The binder, a nanobody, covers a lysine-rich stretch of helix surface and a neighbouring loop on its target, a four helix bundle protein from Bacillota.

Target sequence: MSESLVIKDFRTLKVWQKANALEQEIGELVKGFPSHEQYRLTDQLIRASRSIGANIAEGNTQLFVKRELFHANSALGSAGECRNHLLTAYQNDYINREQYDAFDKKLIEIIKMLFGYIKVLKSNSDNESDAATNW

Starting nanobody: QVQLQESGGGLVQAGGSLRLSCAASGSPPFPFNMGWYRQAPGKEREFVAGILGFFDTKYADSVKGRFTISRDNDTVYLQMNSLKPEDTAVYYCAADTNIFDSPDFDFDYWGQGTQVTVSS

Modelled complex:
């Protein structure tokens, strides 16, 4: 760290805002799932969706860029898990094709934004090592 | 530095269509938001359309229903239908690579512009 320590606000990150919005939309979506899924698919999907933003927040709070990269990569994993659970919901007819396509598209958007976020982090890490490099 | 290259401008008859493209390239990486502004002679640059991330679109009232913004990775497009002489302007591509929240369409990088001329 070449700068003074400051408290970062992950809520200002564009990718976190997208993840948080998706989390809220999934919360509404699962209200239509059958009650026997409450502690199964519903729980898994809610947890996976919350983990995207949680990992971004945890990483952004870290003092070390390598730790931030680790948590950003974990957020990618959580986004992938969400995509799997949404597919399962579709295959069990809990959501229709239009809902599945819309939510999968939003998850793809978050994944692409995570790629951009990670590229910025890698670029900053290279500068801190006194190497002028592309990511 | 991000570099933006517009293409697709030109001369068209009123009621016609044009499709503008803008490719972002360079360093630092990947623009988060992209958009289009325009400036007619003697007027201030005005917002036309923007895309926040990949799918969240916004339009100026004057173009709503006629223009469509879309995006494929680092390339943004503006489909302009039912063109009017009032749409005559230099069209500028804009991009934002800031990972932090900022006012919508507070863009860091601008293209050189492409002329669109709509004859009556």
């Amino acid at each position: 760290m070449s700068e003074s320590l400051v408290i970062k606000d992950f809520r200002t990150l564009k990718v976190w805002q997208k993840a948080n919005a998706l989390e809220q939309e999934i919360g509404e979506l699962v209200k239509g799932f059958p009650s026997h899924e409450q502690y199964r698919l519903t729980d898994q999907l809610i947890r996976a969706s919350r983990s995207i933003g949680a990992n971004i927040a945890e990483g952004n709070t870290q003092l070390f860029v390598k730790r931030e990269l680790f948590h950003a990569n974990s957020a990618l994993g959580s986004a992938g898990e969400c995509r799997n659970h949404l597919l399962t919901a579709y295959q069990n007819d809990y959501i229709n094709r239009e809902q599945y396509d819309a939510f999968d598209k939003k998850l793809i958007e978050i994944i692409k934004m995570l790629f951009g976020y990670i590229k910025v982090l890698k670029s900053n890490s290279d500068n801190e090592s006194d190497a002028a490099t592309n990511w | 530095q991000v570099q933006l290259q517009e293409s697709g401008g030109g001369l068209v008859q009123a009621g016609g269509s044009l499709r503008l493209s803008c490719a972002a390239s360079g360093s630092p990486p990947f623009p988060f938001n992209m958009g289009w502004y325009r400036q007619a002679p003697g007027k201030e640059r005005e917002f036309v359309a923007g895309i926040l991330g990949f799918f969240d679109t916004k339009y100026a009232d004057s173009v709503k229903g006629r223009f469509t913004i879309s995006r494929d990775n680092d390339t943004v497009y503006l489909q302009m239908n039912s063109l009017k002489p009032e749409d005559t302007a230099v069209y500028y591509c804009a991009a934002d690579t800031n990972i932090f929240d900022s006012p919508d369409f507070d863009f860091d990088y601008w293209g050189q512009g492409t002329q669109v001329t709509v004859s009556s």

Residues are numbered sequentially along each chain, not by an antibody scheme. All structures and binding outcomes here are computed, not measured. Each mutant changes the nanobody, within its binding loops CDR1 to CDR3, and is compared with the template, the best design so far.

Q: What does Ser27Gly + Phe30Pro + Asp56Glu do to the starting design?

A: It brings a large predicted loss. Phe30 rests against the target's Gly116, while Ser27 has no lasting contact and Asp56 only grazes the target's Lys18. The mutant cannot be placed reliably. Glycine leaves room for a flat ring, so losing Phe30 may matter, though the changes are not separated.

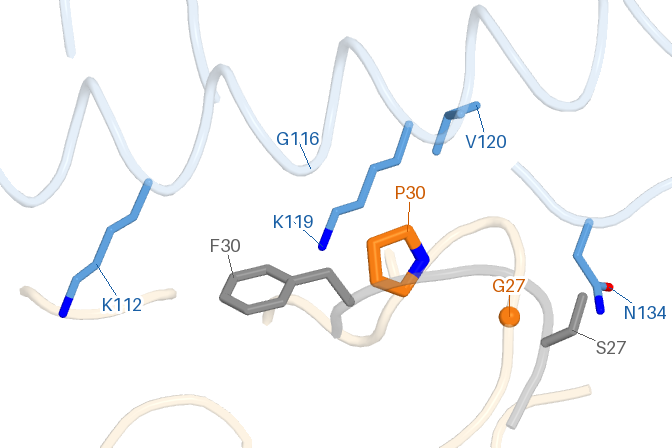
Phe30Pro and Ser27Gly, overlaid on the template's pose near target Lys112, Gly116 and Lys119, with old side chains gray, new ones orange and target residues blue. Only one of the repeated predictions is pictured each time, with dashes for its possible hydrogen bonds; some don't hold up in repeat predictions, and the text doesn't count them.

Q: How does Pro29Asp + Phe32Ser + Asp101Leu fare?

A: By the model, it is far less likely to bind. In the template, Pro29 touches target Val120, Phe32 covers target Lys14 and Gly116, and Asp101 pairs backbones with target Thr12. No dependable pose remains, perhaps because polar groups replace nonpolar packing in CDR1.

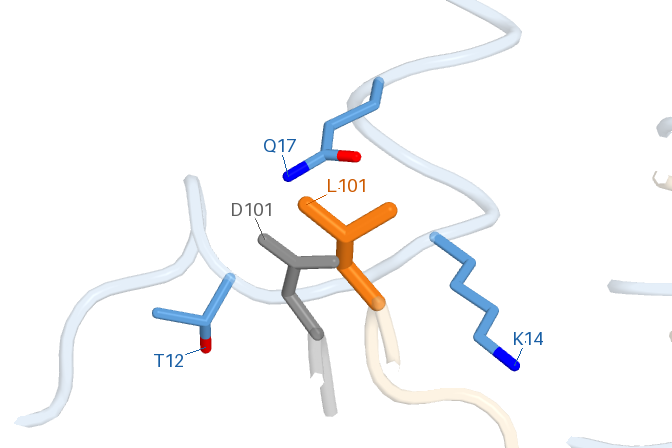
Asp101Leu beside target Thr12, Lys14 and Gln17.

Q: What about Phe55Asp alone, in CDR2?

A: This is a predicted loss, and the mutant's position is uncertain. The Phe55 ring lies against the target's Lys105 and Glu109. Aspartate probably covers their carbon stems poorly, and it shares the glutamate's charge.

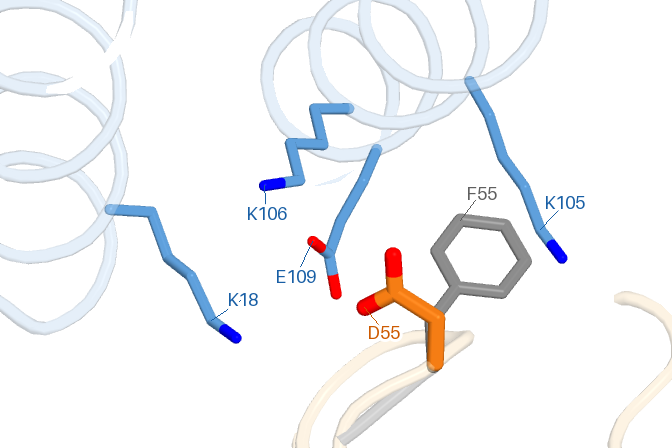
Phe55Asp, overlaid on the template's pose among target Lys18, Lys105, Lys106 and Glu109.

Q: What follows from Phe30Leu + Leu52Ile + Gly53Ser?

A: Binding becomes much less likely, by the model, with no trustworthy pose. The ring on target Gly116 is gone, and positions 52 and 53, which both skim target Glu109, change shape. Leucine may fit the flat patch badly, or serine may crowd the loop.

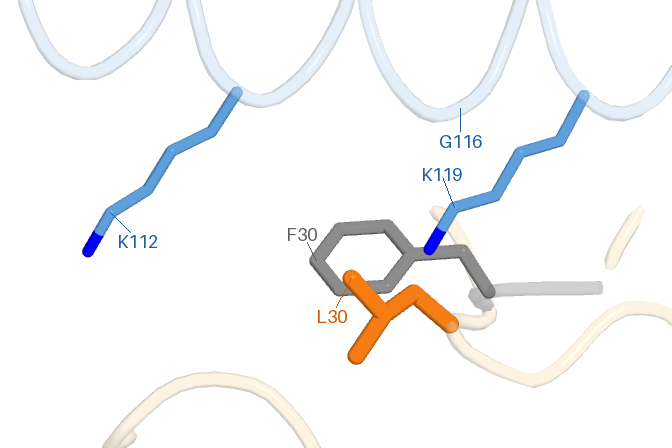
Phe30Leu, overlaid on the template's pose by target Lys112, Gly116 and Lys119.

Q: And Pro28Glu, in CDR1?

A: It gives a large predicted gain and becomes the template. Pro28 has no stable contact, whereas Glu28 leans on the target's Lys119. Leu52 also settles against target Lys18 and gains a backbone hydrogen bond to it. An acid plausibly suits this positive surface, and removing proline may let the loop adjust.

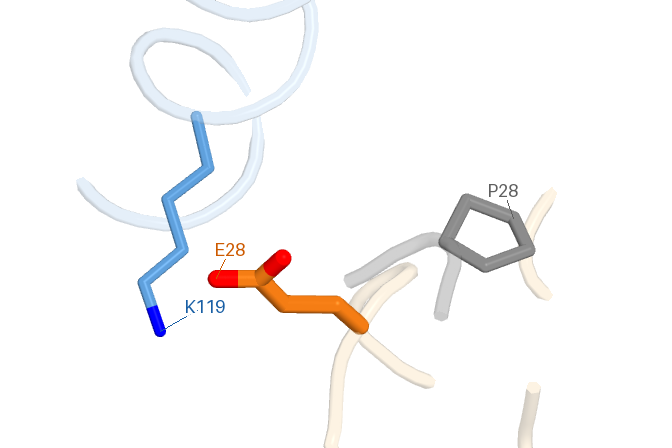
Pro28Glu next to target Lys119.

Q: Where does Pro29Phe + Leu52Ile + Phe100Arg lead?

A: The mutant is more likely to bind, by the model, and all its changes carry forward. Like the ring before it, Arg100 lies along the target's Thr12 and Leu13, but it adds hydrogen bonds to Thr12, the Asp9 backbone and, by a backbone link, Lys14. Arginine's long stem and polar tip seem suited to this target loop. Phe29 forms a backbone hydrogen bond with target Lys119, where Pro29 had lost its hold, while Ile52 loosens on target Lys18. No single change can take the credit.

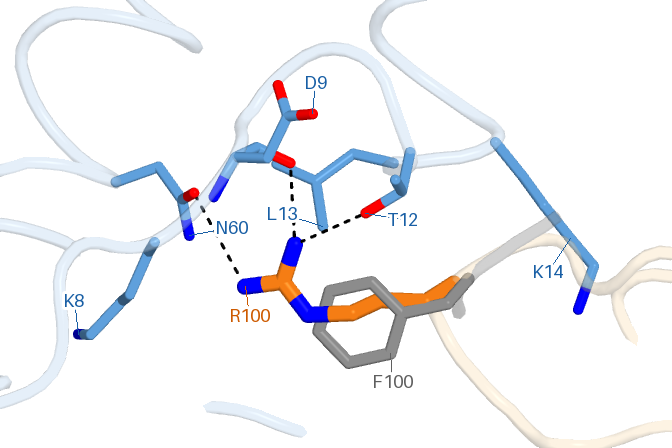
Phe100Arg with target Asp9, Thr12, Leu13 and Lys14.

Q: What happens with Pro31Ile + Asp101Gln + Ser102Gly?

A: A predicted gain makes this the template. Gln101 keeps the backbone pairing with target Thr12 and now also rests on target Lys14. Positions 31 and 102 make no sustained contact before or after. Elsewhere, Phe29 settles onto target Lys119 and Val120, and Glu28 gains a backbone hydrogen bond to Lys119, though the Arg100 link to target Lys14 and a framework bond from Asn73 to target Lys112 lapse. Loop reshaping may contribute.

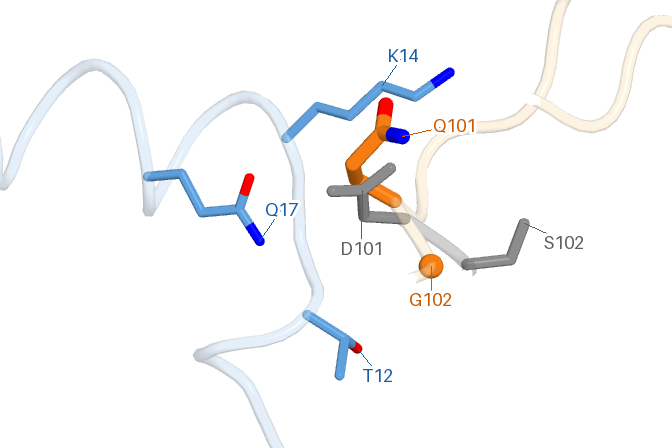
Asp101Gln and Ser102Gly near target Thr12, Lys14 and Gln17.

Q: How does Ile52Thr + Phe55Asp + Gln101Asp compare?

A: The predicted loss is large. Position 52 gives up the backbone hydrogen bond it makes to target Lys18 in this template, and position 55 leaves target Lys105 and Glu109. The nanobody shifts, pulling Phe29 off target Val120 and Ser123. Asp101 keeps the glutamine's contacts, so CDR2 is the likelier cause.

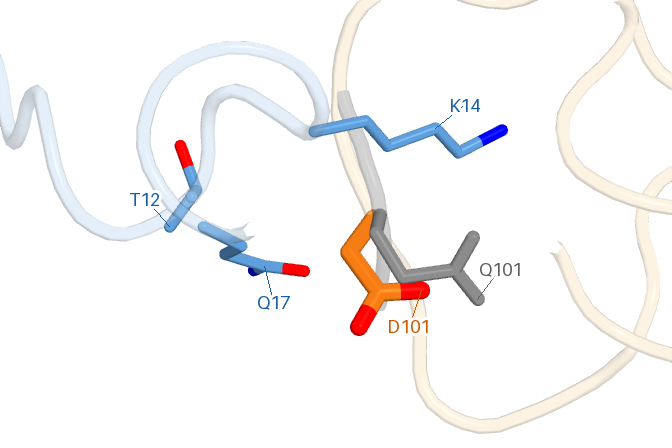
Gln101Asp alongside target Thr12, Lys14 and Gln17.

Q: What comes of Glu28Asp + Phe32Tyr + Gly53Pro?

A: The model finds it far less likely to bind and offers no reliable pose. Glu28, linked to target Lys119, is shortened, and Phe32, nestled against target Lys14, Met113 and Gly116, gains a hydroxyl. That group may lack room, or proline may distort CDR2.

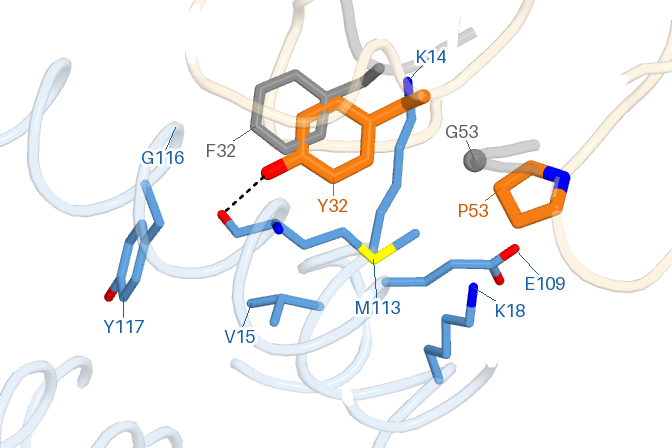
Phe32Tyr and Gly53Pro among target Lys14, Lys18, Glu109, Met113 and Gly116.

Q: What is the effect of Asn33Phe + Phe54Thr + Arg100Asn?

A: A heavy loss is predicted, and the pose is unresolved. In the template, Asn33 hydrogen-bonds to target Lys14, Phe54 lies across target Glu109 and Lys112, and Arg100 reaches target Asp9 and Thr12. The replacements lack, respectively, the polar group, the breadth and the length, so any could be responsible.

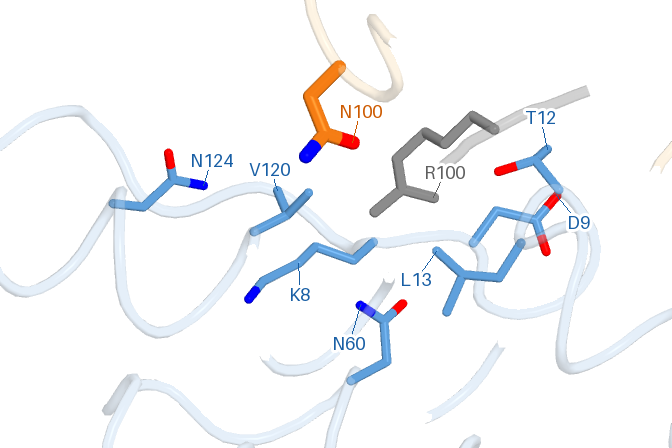
Arg100Asn, overlaid on the template's pose by target Asp9, Thr12 and Leu13.

Q: What does Phe55Asp do by itself on the present template?

A: It makes binding less likely, by the model. Asp55 forms salt bridges with the target's Lys18 and Lys106, but it gives up the ring's packing and sits close to the like-charged Glu109. Phe54 also loses its backbone hydrogen bond to that glutamate. The salt bridges apparently do not repay these costs.

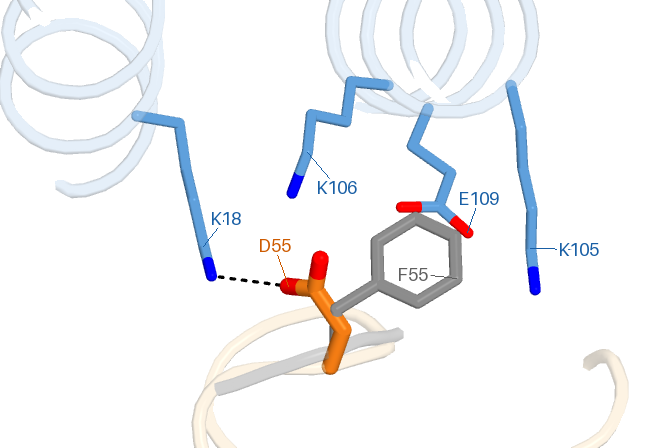
Phe55Asp amid target Lys18, Lys105, Lys106 and Glu109.

Q: How about Glu28Leu + Phe29Tyr + Gly53Asp?

A: The result is a large predicted loss, without a credible pose. The acid beside target Lys119 disappears, and the ring on target Lys119, Val120 and Ser123 becomes more polar. Gly53 sits near target Glu109, which might repel an aspartate.

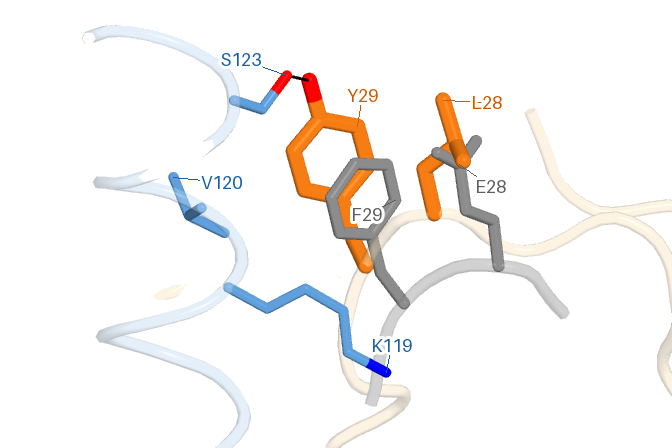
Phe29Tyr and Glu28Leu by target Lys119, Val120 and Ser123.

Q: What does Gly53Asp + Ile99Val + Gln101Met bring?

A: This mutant is much less likely to bind, by the model, and cannot be positioned with confidence. Ile99, seated against target Leu13, Tyr117 and Val120, shrinks, and Gln101 loses its amide beside target Lys14. Every mutant replacing Gly53 has fared badly, hinting at a need for glycine's small size or flexibility, but that change never comes alone.

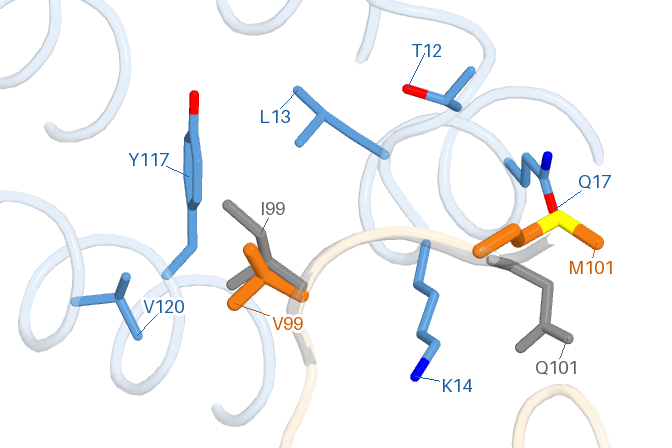
Ile99Val and Gln101Met near target Thr12, Leu13, Lys14, Tyr117 and Val120.

Q: And Phe30Tyr + Asp56Ser + Asn98Tyr?

A: The model predicts a large loss. Tyr30 still covers target Lys112, Met113 and Gly116, and Tyr98 keeps the backbone hydrogen bond to target Lys14. At position 56, a salt bridge with target Lys18 becomes a hydrogen bond. That may cost something, but the contacts hardly explain so steep a drop.

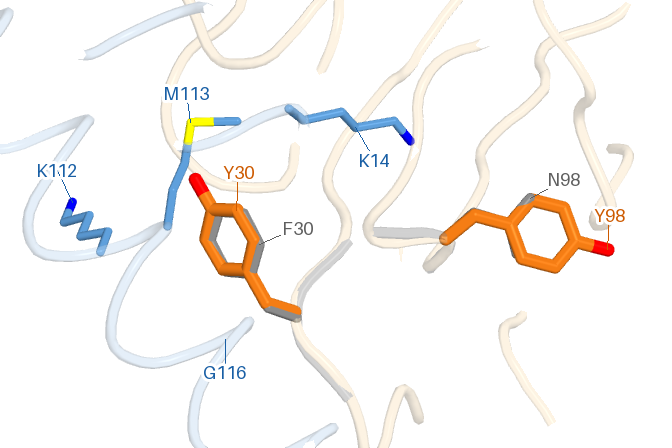
Phe30Tyr and Asn98Tyr with target Lys14, Lys112, Met113 and Gly116.

Q: What does Ile99Val do alone?

A: Predicted binding is about unchanged, and the template stays. Valine keeps both the packing on target Leu13, Tyr117 and Val120 and the backbone pairing with target Lys14. The loss from Gly53Asp + Ile99Val + Gln101Met therefore probably stems from its other changes.

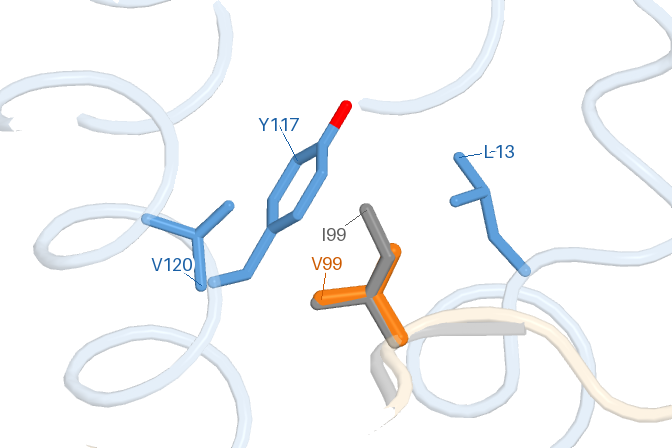
Ile99Val against target Leu13, Tyr117 and Val120.

The best design carries Pro28Glu + Pro29Phe + Pro31Ile + Leu52Ile + Phe100Arg + Asp101Gln + Ser102Gly. By the model, it is far more likely to bind than the start, and its interface is predicted with confidence.

Its sequence: QVQLQESGGGLVQAGGSLRLSCAASGSEFFIFNMGWYRQAPGKEREFVAGIIGFFDTKYADSVKGRFTISRDNDTVYLQMNSLKPEDTAVYYCAADTNIRQGPDFDFDYWGQGTQVTVSS

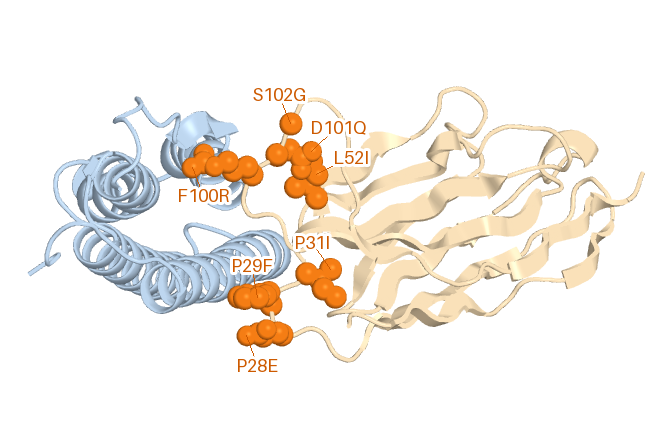
The whole final complex, with the target pale blue, the binder pale orange and side chains that differ from the start as orange spheres.

On this target, the predictions favor phenylalanines at binder positions 29, 30 and 32 over the helix face from Lys112 to Ser123, with glutamate at 28 beside its Lys119. They favor further rings at 54 and 55 across target Lys105, Glu109 and Lys112. Polar partners serve other target lysines: Asn33 and Asp96 for Lys14, and Asp56 for Lys18. In CDR3, isoleucine or valine suits position 99, arginine at 100 reaches target Asp9 and Thr12, and residues 99 and 101 pair backbones with target Lys14 and Thr12.

The predictions argue most directly against aspartate at 55, even where it makes salt bridges. Replacing Gly53 or the rings at 30, 32 and 54 also looks risky, although that evidence comes only from combined changes.